# A nanobody against the ethyl tert-butyl ether degradation protein EthD

The target, EthD from Pseudomonadota: MEKIATGATHDDPTVTFYVIYTGGPDARFDRNWYVDHHLPLVMKSWSKYGLESVAALFRSGEQNGTQVICECNFRDMAAVHAAFDSPEAAAVMADVIHFTELMPQRLRVVPI

The starting nanobody: EVQLVESGGGLVQAGGSLRLSCVASGITIKNNMMAWYRQPPGNERDWVATIVLGLTKYADSVKGRFTVSRDNAKNTLYLQMNSLEPEDTATYYCWDWKYQIWGQGTLVTVSS

The site on EthD combines helical residues (F84, D85, A90, M93, A94, V96, I97), loop residues (R28, E101, M103, P104) and the strand residue R106. Numbering runs sequentially along each chain, with no antibody scheme. All structures and binding effects here are computed estimates that only experiments could confirm.

Every mutation is in the binder. Each step is compared with the reference, the best design up to that point.

## CDR3 beside target R106

What does W97→F do in CDR3?

Result: The variant underperforms in silico. Tryptophan rests against target F84, M93, P104 and R106 and hydrogen-bonds to the P104 backbone. Phenylalanine, smaller and lacking the ring NH, loses both F84 and that bond, while binder K98 loses its backbone bond to target R106. A new contact between binder A35 and target M103 apparently does not compensate.

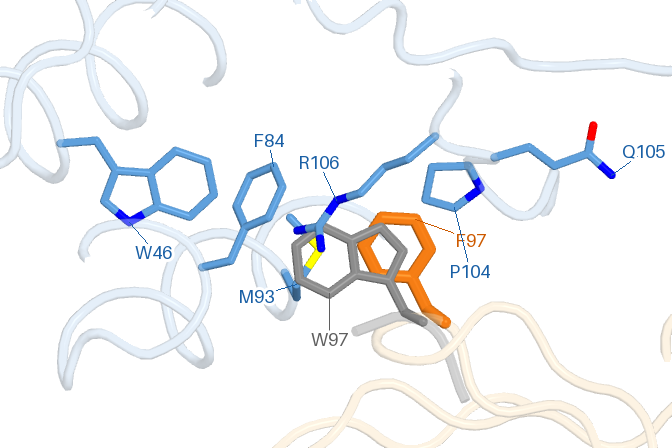
W97→F near target F84, M93, P104 and R106, with the old side chain gray, the new one orange and target residues blue. Throughout, dashed lines are the polar contacts of just the one model drawn; the description keeps to bonds found in a majority of the models.

How does Q100→R fare nearby?

Result: It brings a large predicted loss. Glutamine lies against target Q105 and R106 and hydrogen-bonds to the R106 backbone. With arginine, the nanobody cannot be placed reliably. Repulsion between the two arginines is a plausible cause.

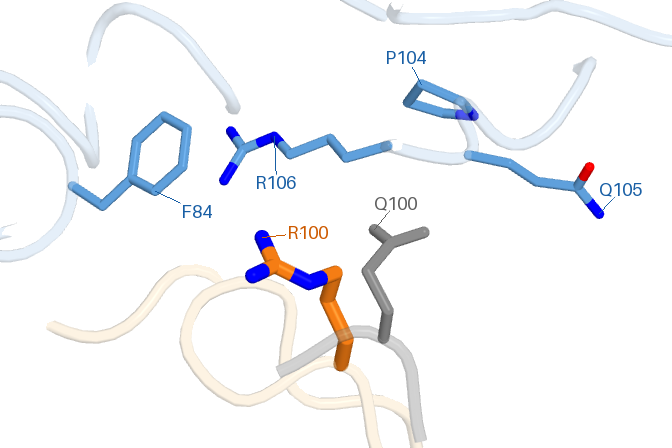
Q100→R with target P104, Q105 and R106.

What about the opposite charge, Q100→D?

Result: This mutation is expected to hurt. Aspartate only grazes target R106, giving up glutamine's packing and hydrogen bond without forming a salt bridge, perhaps because it is too short. Binder L55 gains contact with target I97, and binder W97 with target W46, but the reference stays.

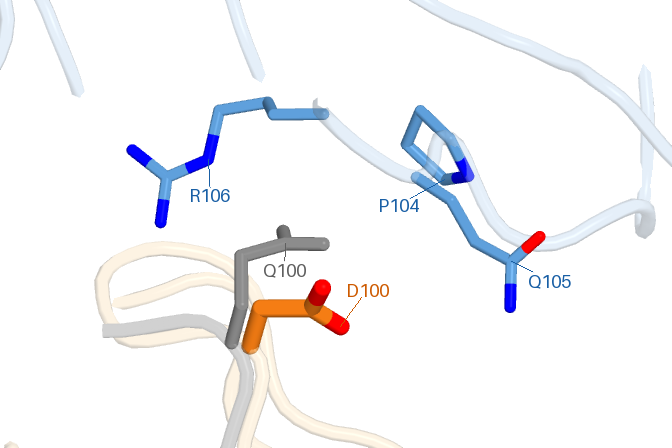
Q100→D beside target Q105 and R106.

## CDR2 beside target I97 and E101

What follows from K57→I?

Result: The modelled interface deteriorates sharply. Lysine lies along target I97 and E101, bonds to the I97 backbone and forms a salt bridge with E101. Isoleucine keeps the packing but neither polar link, and binder T50 gains contact with target M103. Those links seem to outweigh any relief from removing a positive charge near target R28.

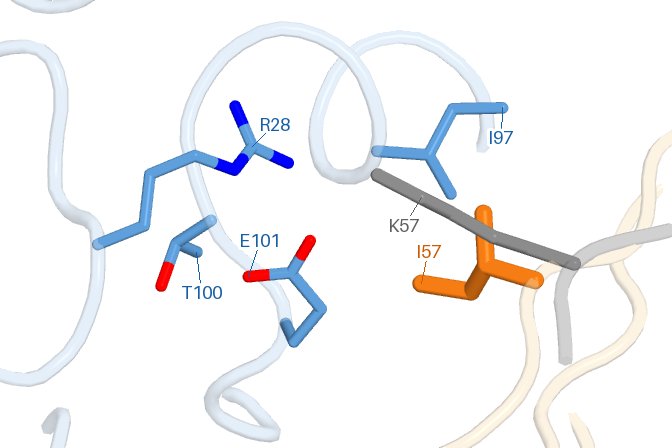
K57→I among target R28, I97 and E101.

How does a polar replacement, K57→N, compare?

Result: It is a predicted loss, though milder than with isoleucine. Asparagine scarcely reaches target I97 and E101, and it too lacks the salt bridge and hydrogen bond. Together, the two variants suggest that this position needs lysine's reach and charge.

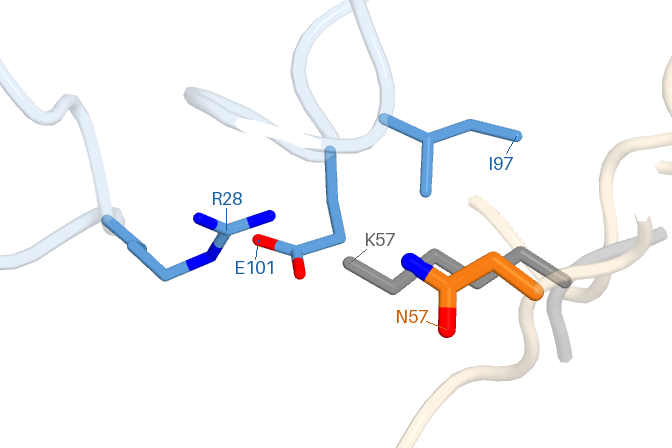
K57→N with target R28, I97 and E101.

## CDR1 and CDR2 around target A90

What happens with N31→M in CDR1?

Result: The design underperforms in silico. Asparagine only brushes target A90, whereas methionine settles against it. Binder A35 also gains packing with target M103, and binder K98 with target D85. These added contacts leave the outcome unexplained.

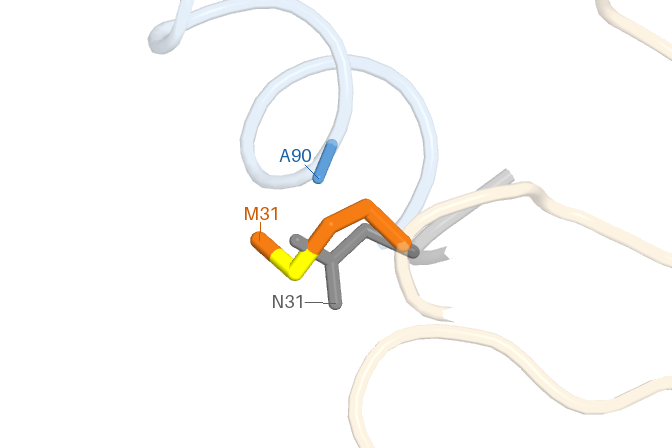
N31→M next to target A90.

How do T50→S/L53→F/Y99→R behave together?

Result: The combination is expected to hurt badly. In the reference, binder L53 sits against target A90, while binder T50 and Y99 lightly touch target M103 and R106, respectively. The variant finds no dependable binding position. Another arginine near target R106 could be unfavorable, but this step cannot separate the three mutations.

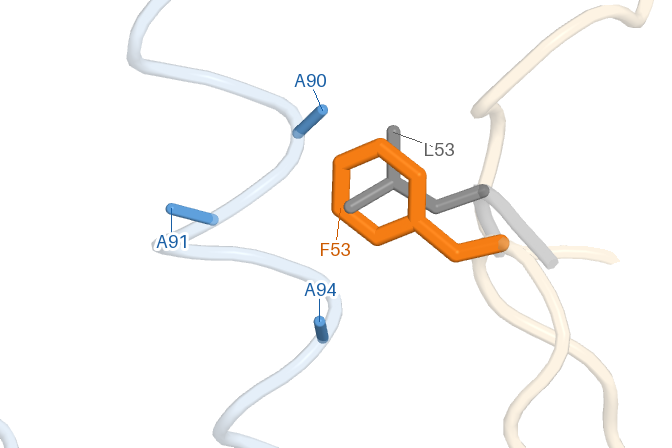
L53→F, one of the three mutations, near target A90, A91 and A94.

What does L53→F do alone?

Result: The modelled interface deteriorates, though less than with the triple mutation. Phenylalanine meets target A90 just as leucine does, so the larger ring finds no new partner and may suit this alanine-rich surface less well. The comparison suggests that binder S50, R99 or both added to the previous loss.

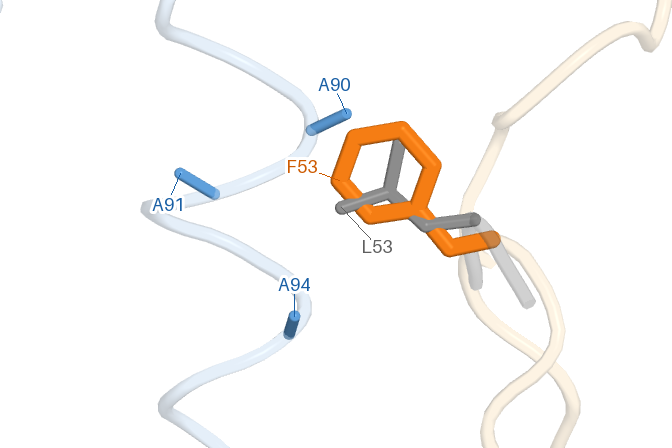
L53→F facing target A90, A91 and A94.

What comes of N32→D/L53→I/L55→G?

Result: This set outperforms the reference in silico and replaces it. Binder position 32 has no stable target contact before or after, and isoleucine keeps leucine's contact with target A90. Binder L55 skims target A94 and I97, while glycine skims only I97. The contacts offer no clear explanation, and no single mutation can take the credit.

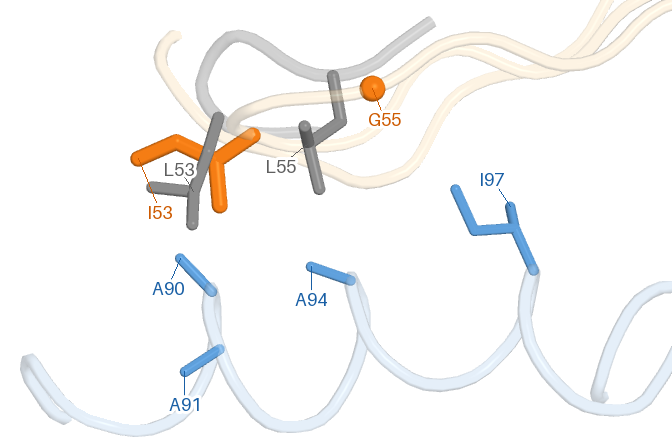
L53→I and L55→G along target A90, A94 and I97.

## Around target M103

What is the effect of W95→Y in CDR3?

Result: It gives a predicted gain and is carried forward. Tryptophan contacts target M103 and P104, and tyrosine keeps only M103. Binder W97 now reaches target M103 too, so the smaller ring may let its neighbor settle better. The gain comes even though binder Q100 loses its contact with target Q105 and its bond to the R106 backbone.

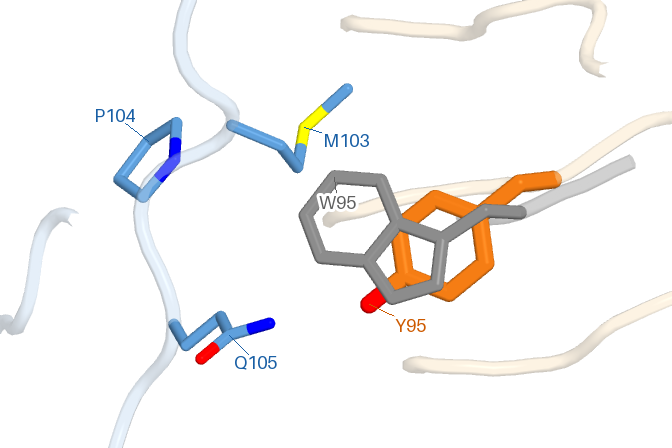
W95→Y with target M103, P104 and Q105.

How does A35→I play out in CDR1?

Result: The variant underperforms by a wide margin in silico. Alanine just touches target M103, while isoleucine has no lasting target contact. Binder M33 and W97 lose M103, binder Y37 and W102 pick it up, and binder K98 leaves target D85. Although binder Q100 regains its hydrogen bond, the extra bulk appears to disturb the surrounding fit.

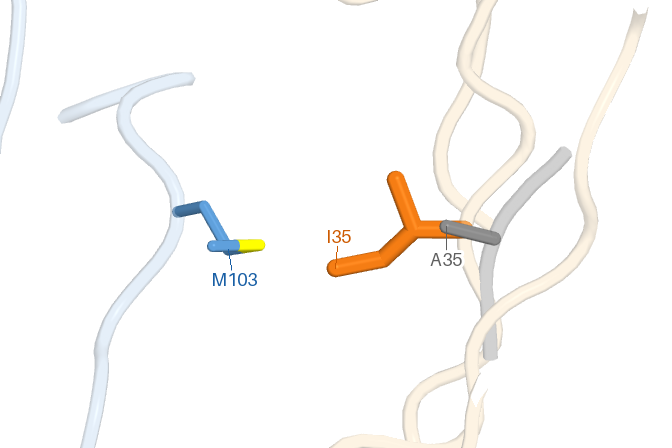
A35→I near target M103.

## Between the target's helices and strand

What does an aromatic side chain, Q100→Y, bring?

Result: A steep predicted loss follows. The reference's glutamine still rests on target R106, but the tyrosine variant yields no trustworthy arrangement of the complex. A bulky, rigid ring may be hard to accommodate here.

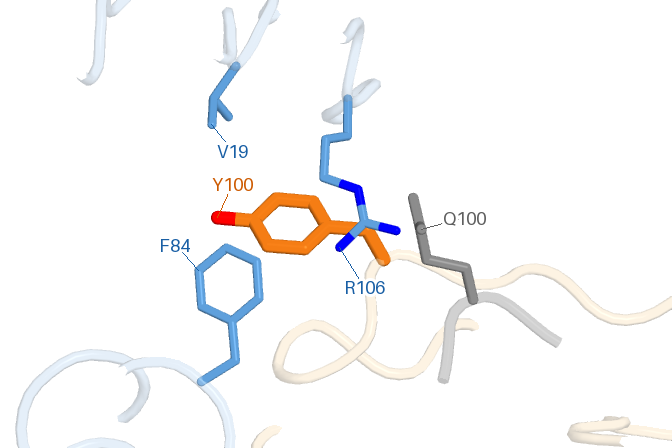
Q100→Y with target V19, F84 and R106.

What happens with M33→R in CDR1?

Result: The modelled interface deteriorates severely. Methionine nestles among target M93, V96, M103 and P104, all nonpolar, and with arginine the binder's placement becomes uncertain. The likely cost is burying a charge where it has no partner.

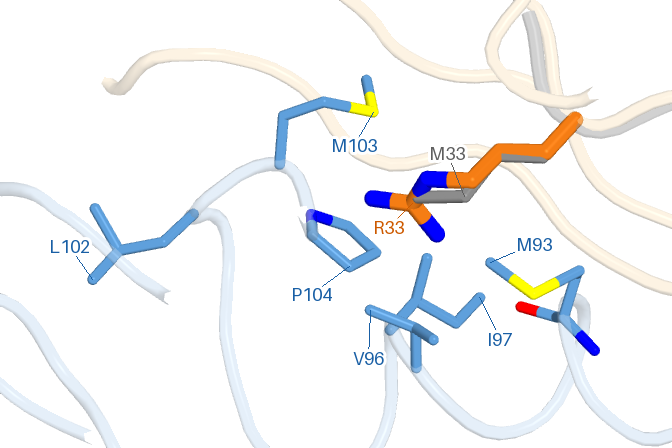
M33→R, laid onto the earlier design's pose, among target M93, V96, M103 and P104.

How does Q100→E compare?

Result: The modelled interface improves, and this design becomes the reference. Glutamate keeps glutamine's packing against target R106 and adds a salt bridge to it. It is one carbon longer than aspartate, which suggests that charge helps only with enough reach, although aspartate was tried in an earlier background.

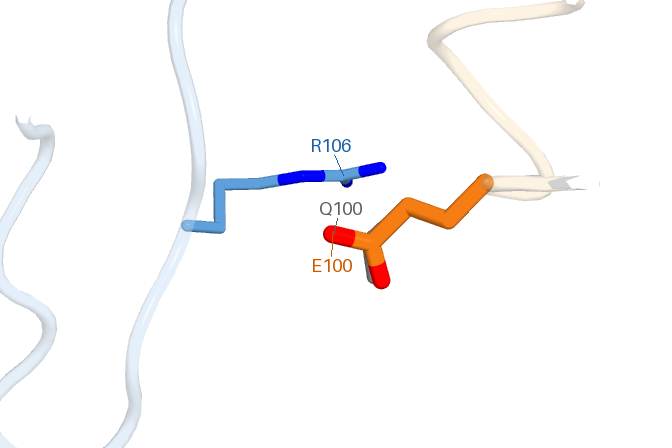
Q100→E beside target R106.

## The CDR2 edge and the CDR3 center

What does T56→S change in CDR2?

Result: The prediction is essentially unchanged, and the reference keeps T56. Both side chains make only glancing contact with target I97, so threonine's methyl group seems to contribute little.

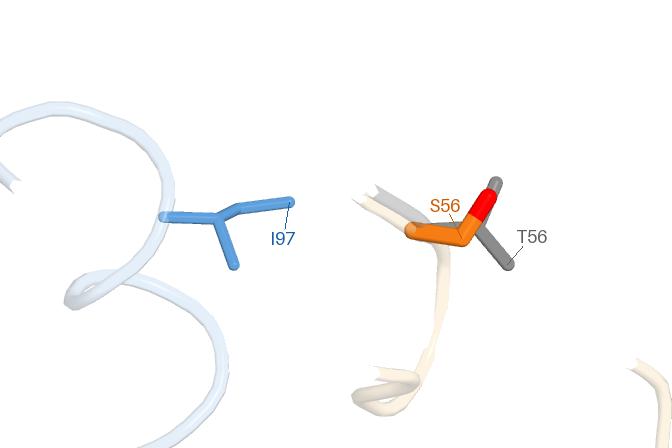
T56→S near target I97.

How does CDR3 respond to Y95→K/W97→G/E100→V?

Result: The trio is expected to hurt greatly, and no reliable complex emerges. It removes the tyrosine on target M103, the salt bridge to target R106, and the tryptophan spanning target F84, M93, M103, P104 and R106. Any of these could matter, and their shares cannot be told apart.

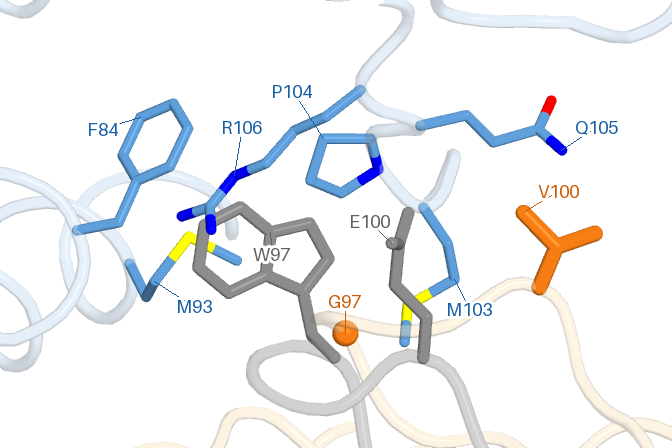
W97→G and E100→V with target F84, M93, M103, P104 and R106.

What about I53→V in CDR2?

Result: The two designs perform about equally in silico, so I53 stays. Valine, one carbon smaller, still sits against target A90. A compact branched side chain appears sufficient for this contact.

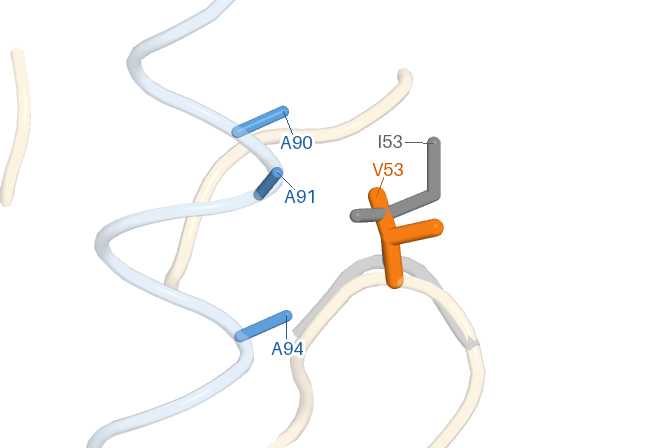
I53→V facing target A90, A91 and A94.

What results from W97→D/K98→R/Y99→I?

Result: The predicted loss is large, with no well-defined binding position. In the reference, binder K98 lies against target D85 and bonds through its backbone to target R106, which binder Y99 only brushes. Replacing the broad W97 ring with a small acid in a mostly nonpolar patch is a likely cause, but the other mutations may contribute.

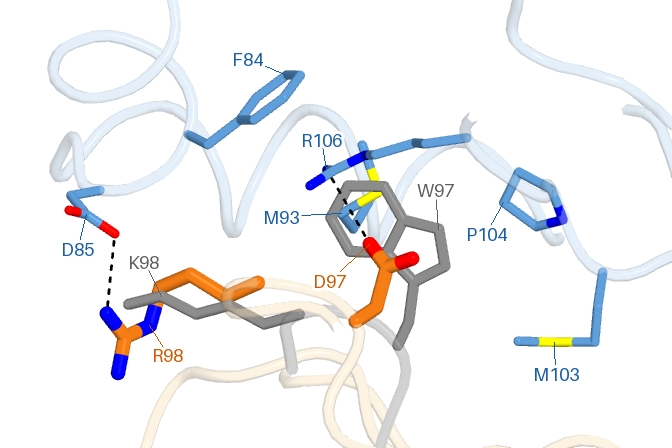
W97→D and K98→R near target F84, D85, M93, P104 and R106.

How does the nonpolar substitution W97→L fare?

Result: It underperforms heavily in silico. Leucine keeps target M93, M103 and P104 but loses F84, R106 and tryptophan's hydrogen bonds to both P104 and R106. Binder K98 also loses its backbone bond to target R106, and binder E100 its packing and salt bridge there. Tryptophan thus seems to hold neighboring CDR3 residues in place as well as covering the target.

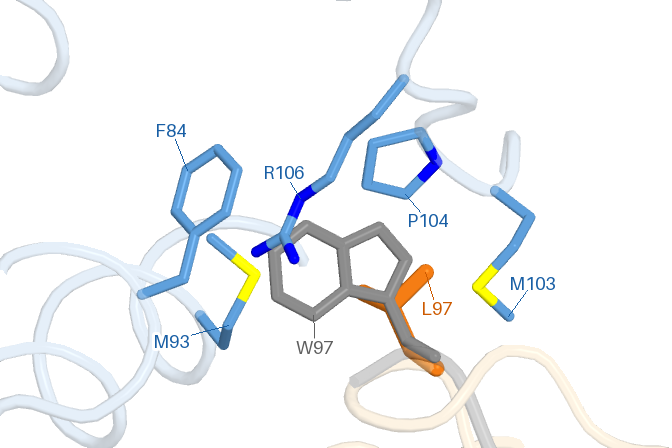
W97→L among target F84, M93, M103, P104 and R106.

## What the EthD site wants

The best design carries N32→D/L53→I/L55→G/W95→Y/Q100→E. It far outperforms the starting nanobody in silico, and its interface is modelled with confidence.

Its sequence: EVQLVESGGGLVQAGGSLRLSCVASGITIKNDMMAWYRQPPGNERDWVATIVIGGTKYADSVKGRFTVSRDNAKNTLYLQMNSLEPEDTATYYCYDWKYEIWGQGTLVTVSS

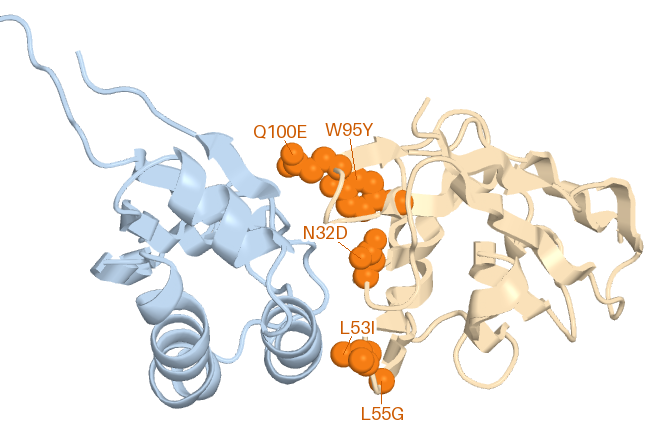
The final complex, with the target pale blue, the binder pale orange and side chains that differ from the start as orange spheres.

The predictions favor a nonpolar center over target F84, M93, V96, M103 and P104. Binder W97 supplies a broad ring and hydrogen bonds that neither phenylalanine nor leucine matches. Beside it, they favor flexible, uncharged methionine at binder position 33, small alanine at 35, and tyrosine over tryptophan at 95.

Around that center, the predictions favor long side chains with complementary charges: binder K57 for target E101, and binder E100 for target R106. Binder K98 adds a backbone bond to target R106. At binder position 53, isoleucine or valine serves against target A90, and position 56 accepts threonine or serine. Binder W47 on target E101 and binder V52 on target A94 and I97 complete the interface, but neither was varied.

The predictions argue against shrinking binder W97, putting arginine at 33, adding bulk at 31, 35 or 53, removing the charge at 57, and placing a positive, bulky or short side chain at 100.